Substitutions in a minibinder against an Amycolatopsis protein

The target was a carboxypeptidase regulatory-like domain-containing protein from Amycolatopsis, possibly a single domain of it.

Target sequence: MLFALEPADPDIEVLKACGYREPAVARGDERTRSITFEGASRTVVLTVTPTSGGLVRVDGWLTPPAALPVELRTPDGPVATSSDERGRFAFDQVGRGTVQLVVRDNGTTLTPSIVV

Starting minibinder, 93 residues: SLANLLLAFFAYLIGKAYPPGNHRLDEDDIRELLRKYIDDDEIVEEIIDALKSVPDGDELDYRYVDGRTVKATIRHREKDGEEEVIVEVEINR

A model of the two together, with the target as the first chain:
């Protein structure tokens, strides 16, 4: 007897990394890098900026804009915040390592893991 | 910073919208591009303001996973007492 195959969860969207910017020395923000993720319904931009103590700040932008719960899964555990009505969010003092963004909107949007 | 988010998104859109080669965009061209993807004029103007914060001659470099690269050089000019930006774009396959 075969187990019934369950359909893929239609409420989960997994984004793909599509491009990035590396730090630029010509500006005072020379250590910031960015990664852009895209999917069928959303594009997410993250920037990663080194801060003191070997930590980073992660800023993000959801498009289309919406105020939504967002969570960053980090080696030190999950951290939660919300985007604003223009789709912007931030996580301060993030430990370096592998992270993953989770966006909740009736369904769930995930990025691939990235190293910060 | 917000400016870095907006500039990264701008560079990403350039690569979606334009074929390989050299392009020159004035502010009208930039607004026309942005409005195809952003249904919020305040966000469009925030991106324009972020571009104006880039020093004259500085570059925004962007790389797609498929290997394409975008180099956008920001130029400033003054016309009739108003600051305008021009973006000179090079897209390589």
């Amino acid at each position: 007897m075969l187990f019934a195959l369950e359909p893929a969860d239609p409420d989960i969207e997994v984004l793909k990394a599509c491009g990035y910017r590396e730090p630029a020395v010509a500006r005072g923000d020379e250590r910031t890098r960015s990664i852009t993720f895209e999917g069928a319904s959303r594009t997410v931009v993250l920037t990663v900026t080194p801060t003191s103590g070997g930590l980073v700040r992660v800023d993000g932008w959801l498009t289309p804009p919406a105020a939504l719960p967002v969570e960053l899964r980090t080696p030190d555990g999950p951290v939660a915040t919300s985007s604003d009505e223009r789709g912007r969010f931030a996580f301060d003092q993030v430990g370096r390592g592998t992270v993953q963004l989770v966006v909740r909107d009736n369904g769930t949007t995930l990025t691939p893991s990235i190293v910060v | 910073s917000l400016a870095n988010l907006l500039l990264a998104f701008f560079a990403y859109l350039i690569g979606k919208a334009y074929p390989p080669g050299n392009h020159r965009l004035d502010e009208d061209d930039i607004r026309e591009l942005l409005r195809k993807y952003i249904d919020d004029d305040e966000i469009v103007e925030e991106i324009i303001d972020a571009l104006k914060s880039v020093p004259d001659g500085d570059e925004l470099d962007y790389r797609y996973v498929d290997g394409r690269t975008v180099k956008a050089t920001i130029r400033h000019r003054e016309k009739d007492g108003e600051e305008e930006v021009i973006v000179e774009v090079e897209i390589n396959r």

The site lay mostly on the target's strands. The binder's first helix rested on a surface that included target V45, T47 and W61, and its third helix faced target W61, R86 and R88. Its second strand and the following loop ran alongside target C18 to R21.

All structures and effects described here came from computation, not from experiment. Each variant was made from the best design so far, called the incumbent, and a substitution was carried forward only when it improved on that design.

The S1T substitution changed the binder's first residue, which only grazed target T47 and D59. Predicted affinity was similar to that of the incumbent, the starting design. Threonine merely brushed D59. Elsewhere, binder Y12 packed against target E38 and binder K16 formed a salt bridge with it, without evident benefit.

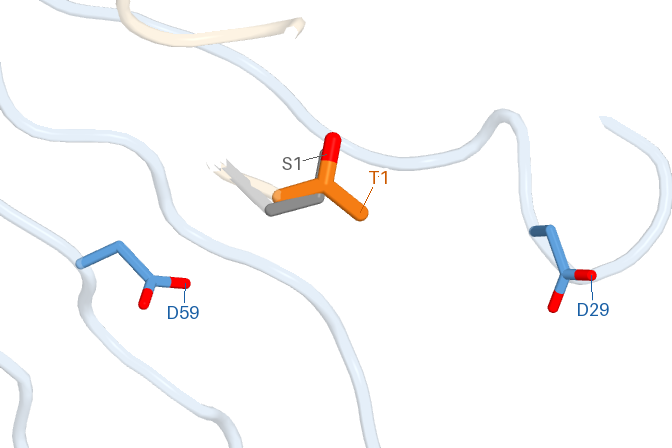
S1T is shown with the old side chain in gray, the new one in orange, and target D29 and D59 in blue. Throughout, dashed lines are the polar contacts of just the one model drawn; only those that persist from model to model count as bonds in the text.

Y12F removed the hydroxyl from a first-helix tyrosine that lay against target C18, T36 and T43 and hydrogen-bonded to E38. The variant was modelled as neither stronger nor weaker than the incumbent. Phenylalanine packed against all of these residues, and the salt bridge from binder K16 appeared again. The hydrogen bond seemed dispensable while the ring remained.

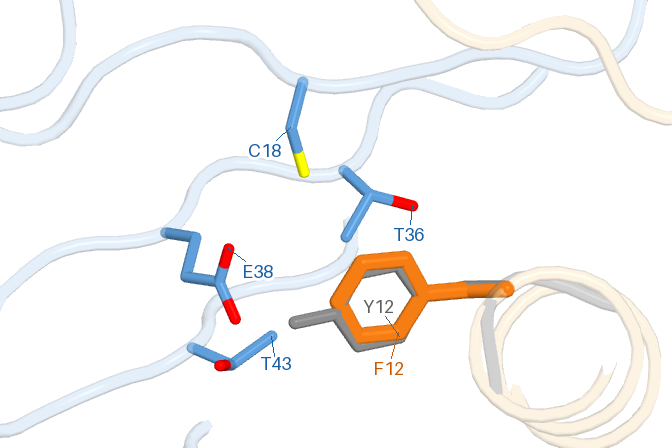
Y12F is shown with target C18, T36, E38 and T43.

I43D put an acid in the binder's third helix, where isoleucine had rested on target W61. Set against the incumbent, its computed binding was superior, and it became the new incumbent. Aspartate kept the W61 contact and formed salt bridges with target R86 and R88, so charge pairing probably explained the gain. Binder I47 also reached W61, and the added contacts with target E38 recurred.

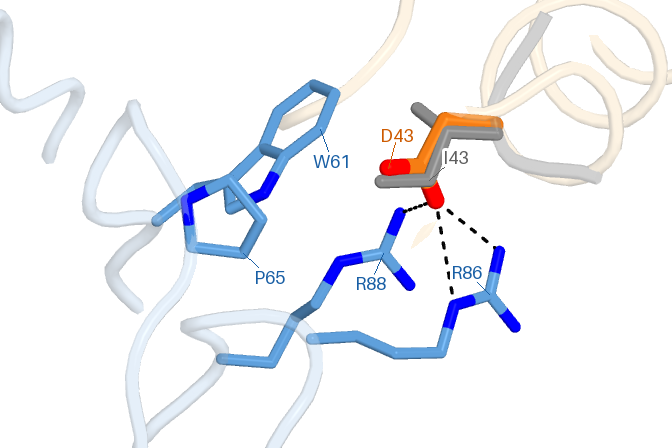
I43D is shown with target W61, P65, R86 and R88.

Y62T replaced a tyrosine in the binder's second strand that covered target G19, Y20 and R21 and hydrogen-bonded to T36. Predicted affinity was lower than the incumbent's. Threonine made only a hydrogen bond to the backbone of target Y20, and binder Y12 lost touch with target T43. The small side chain apparently could not replace the ring's packing.

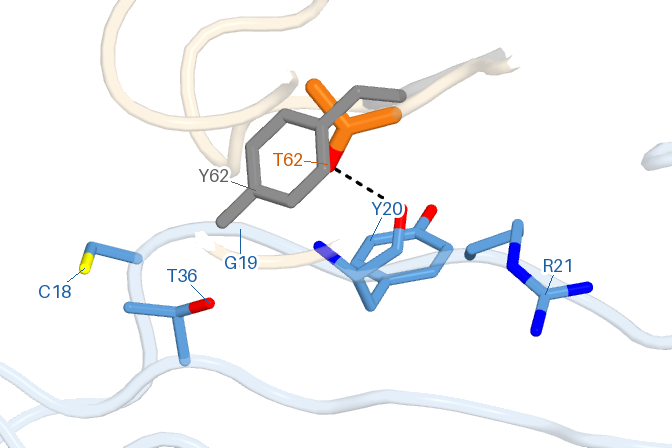
Y62T is shown with target G19, Y20, R21 and T36.

D43W exchanged the binder's new aspartate, which touched target W61 and paired with R86 and R88, for tryptophan. This variant was predicted to be a far weaker binder than the incumbent. Tryptophan still lay against W61, but the salt bridges were gone, suggesting that negative charge mattered more here than hydrophobic bulk.

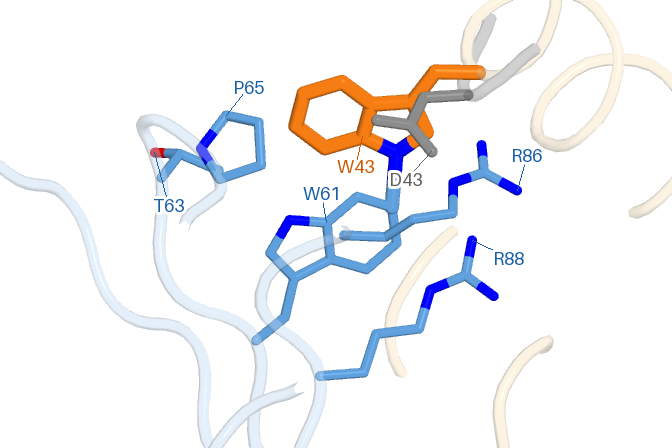
D43W is shown with target W61, R86 and R88.

L5A shortened a first-helix leucine that nestled among target V45, T47, D59, G60 and W61. Compared with the incumbent, its modelled binding was greatly inferior. Alanine reached only V45 and probably left the rest of the patch unfilled. A new backbone hydrogen bond from binder S1 to target T47 did not compensate.

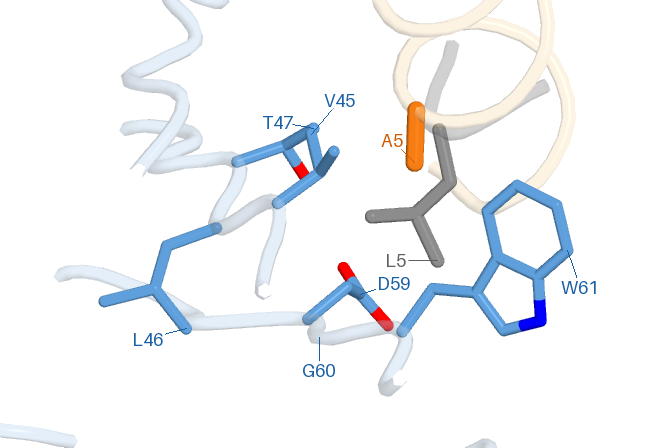
L5A is shown with target V45, T47, D59, G60 and W61.

F9V placed a smaller hydrophobic residue one helical turn along, where phenylalanine had contacted target V45, W61 and T63. Predicted affinity was higher, and the variant, which also carried I43D, became the incumbent. Valine retained V45 and W61 but no longer reached T63. It may have fitted more comfortably, though the contacts alone did not explain the gain.

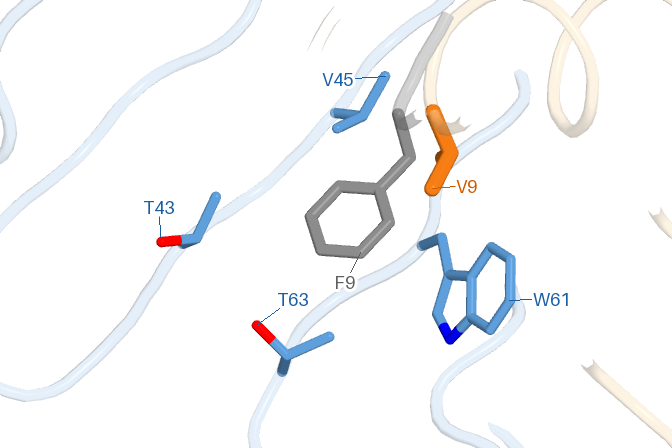
F9V is shown with target T43, V45, W61 and T63.

E59K reversed the charge of a residue in the binder's second strand that scarcely reached target R21. The variant was computed to bind neither more nor less strongly than the incumbent. Lysine stayed just as peripheral, which likely explained the tolerance. Binder I38 settled against target W61, with no apparent advantage.

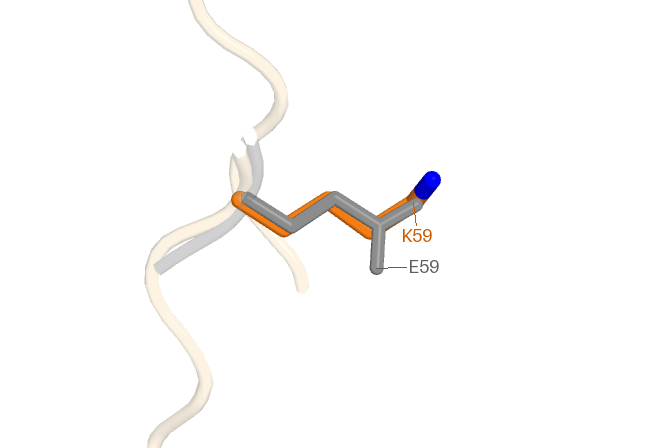
E59K is shown with no target residue near enough to be drawn.

Y62F took the hydroxyl from the binder tyrosine that now lay over target G19 and Y20 and hydrogen-bonded to T36. Its predicted binding was about level with the incumbent's. Phenylalanine still covered G19 and Y20 and packed against T36, pointing to the ring as the useful part of the residue.

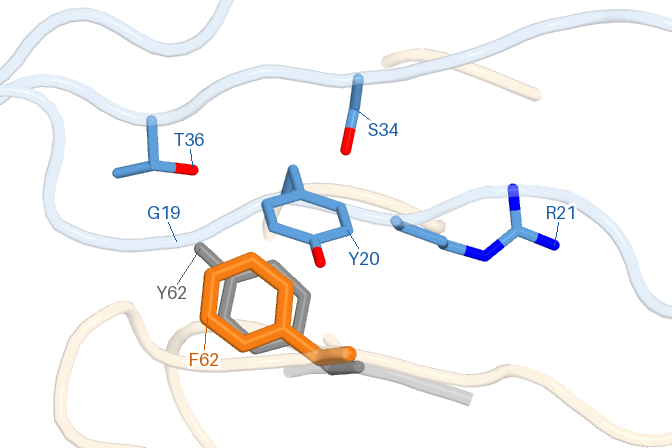
Y62F is shown with target G19, Y20 and T36.

E42D shortened a third-helix glutamate that leaned on target R86 and formed a salt bridge with it. Expected affinity was similar to the incumbent's. Aspartate hardly reached R86, so this bridge seemed expendable, perhaps because binder D43 and E46 already engaged the same arginine.

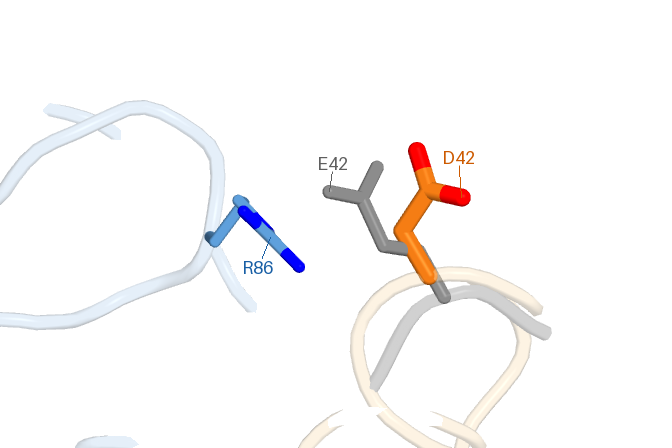
E42D is shown with target R86.

R63Q removed a charge from the binder's second strand, at a residue that packed against target Y20 and shared a backbone hydrogen bond with it. The variant was modelled as no stronger or weaker than the incumbent. Glutamine preserved both interactions, and neither appeared to need the positive charge.

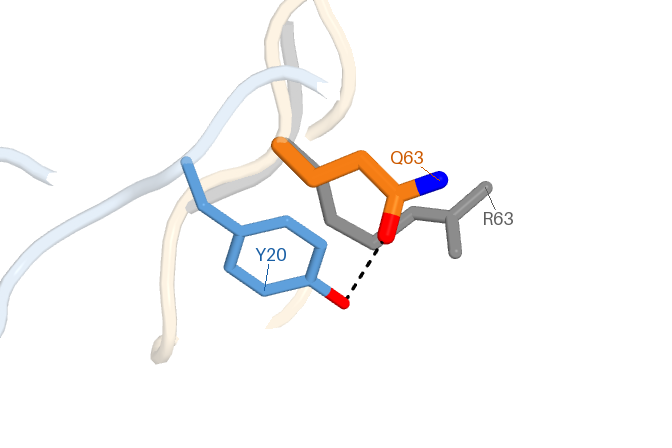
R63Q is shown with target Y20.

Y12T put a small polar residue in place of the binder tyrosine that spanned target C18, T36, E38 and T43 and hydrogen-bonded to E38. Against the incumbent, its computed binding was inferior. Threonine hydrogen-bonded to T36 but gave up the packing. Together with Y12F, this suggested that the ring's broad contact was what counted.

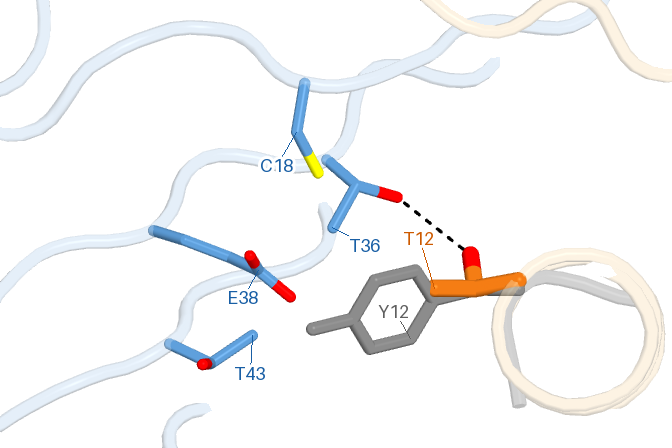
Y12T is shown with target C18, T36, E38 and T43.

R63I introduced a branched hydrophobic side chain where the binder's arginine met target Y20 through packing and backbone pairing. Predicted affinity stayed close to the incumbent's. Isoleucine kept the same interactions, as glutamine had, consistent with a position that worked mainly through its backbone.

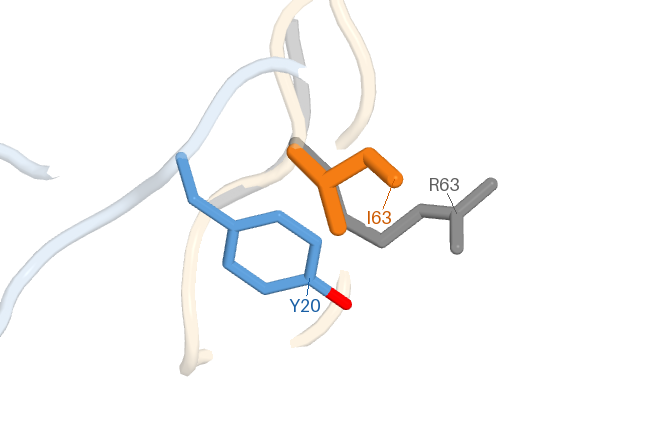
R63I is shown with target Y20.

A8Q enlarged a first-helix alanine that lightly touched target S34, V45 and T47. The variant was predicted to be a weaker binder than the incumbent. Yet glutamine hydrogen-bonded to target R21 and T36 and packed against S34 and V45, so the contacts did not account for the loss. Crowding, or the cost of burying a polar amide, may have outweighed them.

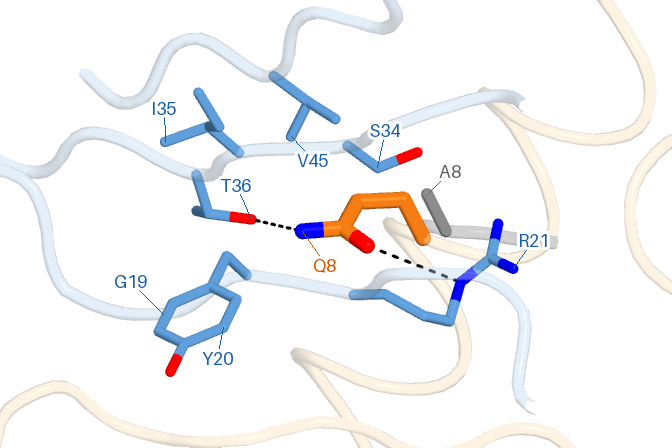
A8Q is shown with target R21, S34, T36 and V45.

Y62N swapped in a short amide for the binder tyrosine that covered target G19 and Y20 and bonded to T36. Its modelled binding was inferior to the incumbent's. Like threonine, asparagine hydrogen-bonded to the backbone of target Y20 but lost the packing, again implying a need for the ring.

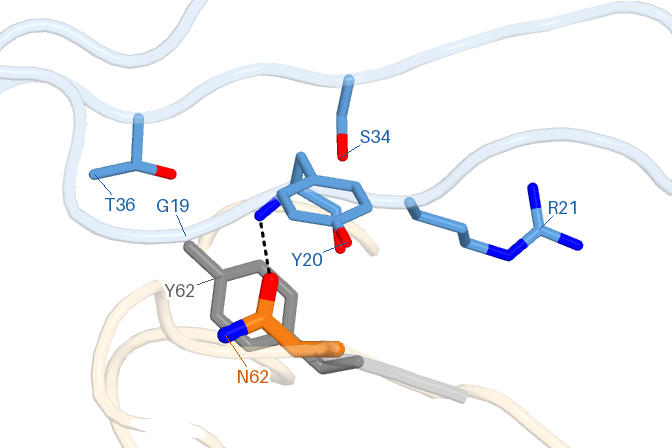
Y62N is shown with target G19, Y20, R21 and T36.

Y62E placed a negative charge at the same binder position, opposite target G19, Y20 and T36. Predicted affinity was far lower than the incumbent's. Glutamate found no stable contact and the binder shifted, breaking the backbone hydrogen bonds from its R63 and V65 to target Y20 and C18. Binder D66 also came close to the like-charged target E38. The disrupted backbone pairing probably explained why this loss exceeded those with threonine and asparagine.

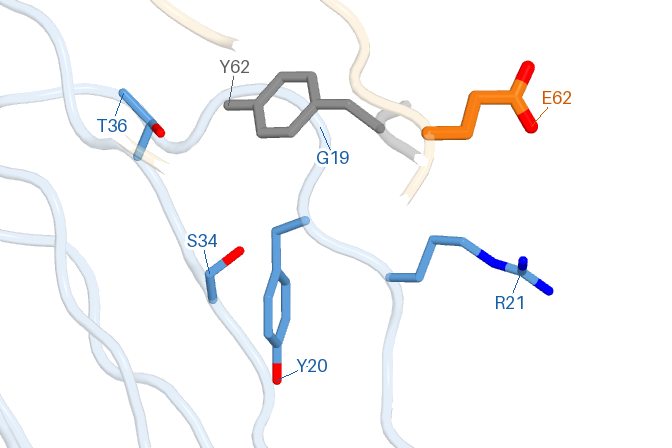
Y62E is shown with target G19, Y20, R21, S34 and T36.

D43E lengthened the third-helix aspartate that rested on target W61 and formed salt bridges with R86 and R88. The variant was computed to be the stronger binder and became the incumbent, with F9V retained. Glutamate gave up R86 but hydrogen-bonded to W61 and packed against R88 while keeping that salt bridge. The extra reach likely positioned the carboxylate better. Binder I38 also touched target W61, as it had in several variants that brought no gain.

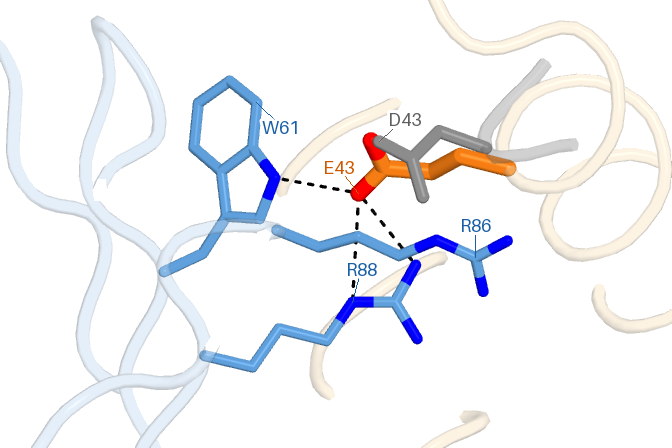
D43E is shown with target W61, R86 and R88.

L5R put a long, charged residue where the binder's leucine contacted target V45, T47, D59, G60 and W61. Set against the incumbent, its predicted binding was far inferior. Arginine formed a salt bridge with target D59 but abandoned the rest of the patch and approached the positively charged target R57. Binder L2 lost its packing on target R88, and binder N4 its hydrogen bond to target T32. As with alanine, lost hydrophobic packing was the likely cause, perhaps compounded here by repulsion.

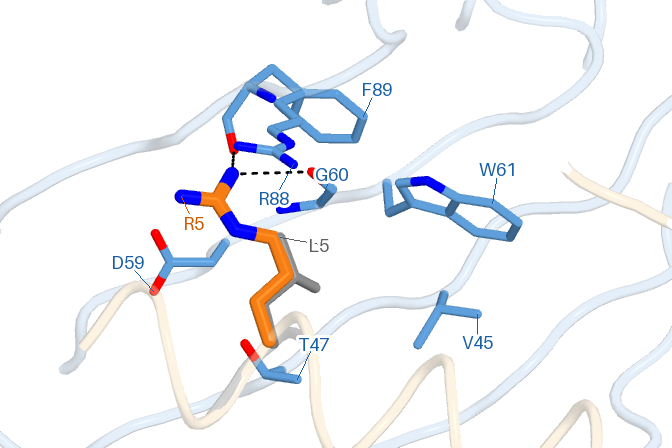
L5R is shown with target V45, T47, D59, G60 and W61.

D58E extended an aspartate in the binder's second strand that only skimmed target R27. Expected affinity was similar, so the incumbent stayed. Glutamate touched target A26 and binder P55 met target R27, but these outlying contacts seemed to add little.

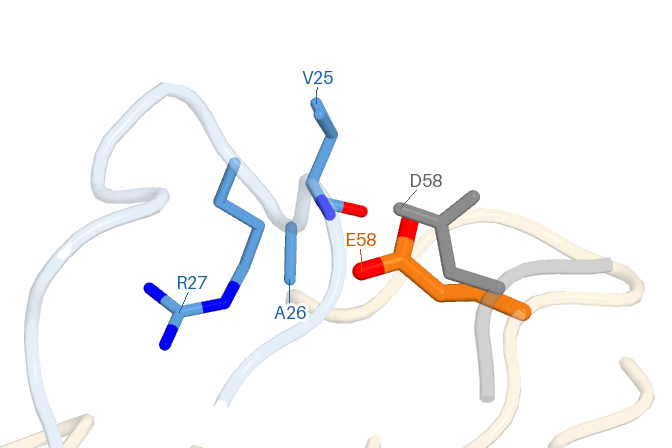
D58E is shown with target V25, A26 and R27.

The best design overall carried F9V and I43E, the latter reached by way of aspartate. It was predicted to bind far better than the starting design, and its interface was modelled with confidence.

Final sequence: SLANLLLAVFAYLIGKAYPPGNHRLDEDDIRELLRKYIDDDEEVEEIIDALKSVPDGDELDYRYVDGRTVKATIRHREKDGEEEVIVEVEINR

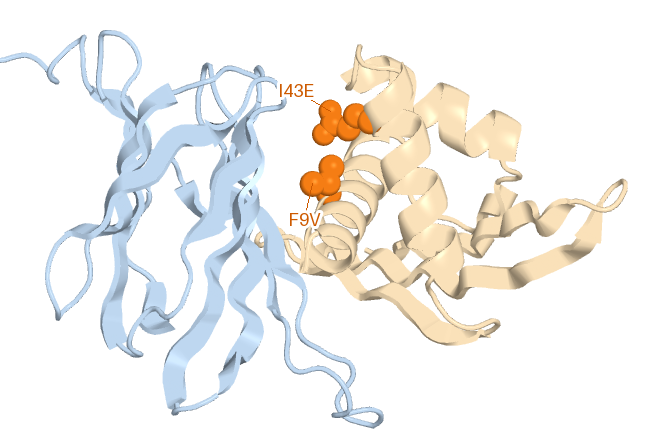
The final complex is shown with the target in pale blue, the binder in pale orange, and side chains that differ from the start as orange spheres.

Against this target, the predictions favored a first helix with leucine at binder position 5, filling the patch around target V45 and W61, and an aromatic ring at binder position 12. Alanine was preferred to glutamine at position 8, and valine to phenylalanine at position 9. In the third helix they favored an acid at position 43, ideally glutamate, facing target W61 and R88. Along the second strand they favored tyrosine or phenylalanine at position 62, with intact backbone pairing from binder positions 63 and 65 to target Y20 and C18.

The side chains tried at binder positions 1, 42, 58, 59 and 63 made little predicted difference. The changes to avoid were shrinking or charging L5, replacing the acid at position 43 with a hydrophobic residue, and trading the rings at positions 12 and 62 for smaller polar side chains, especially an acid at 62. In these models, a new hydrogen bond or salt bridge did not repay the packing lost at positions 5, 12 or 62.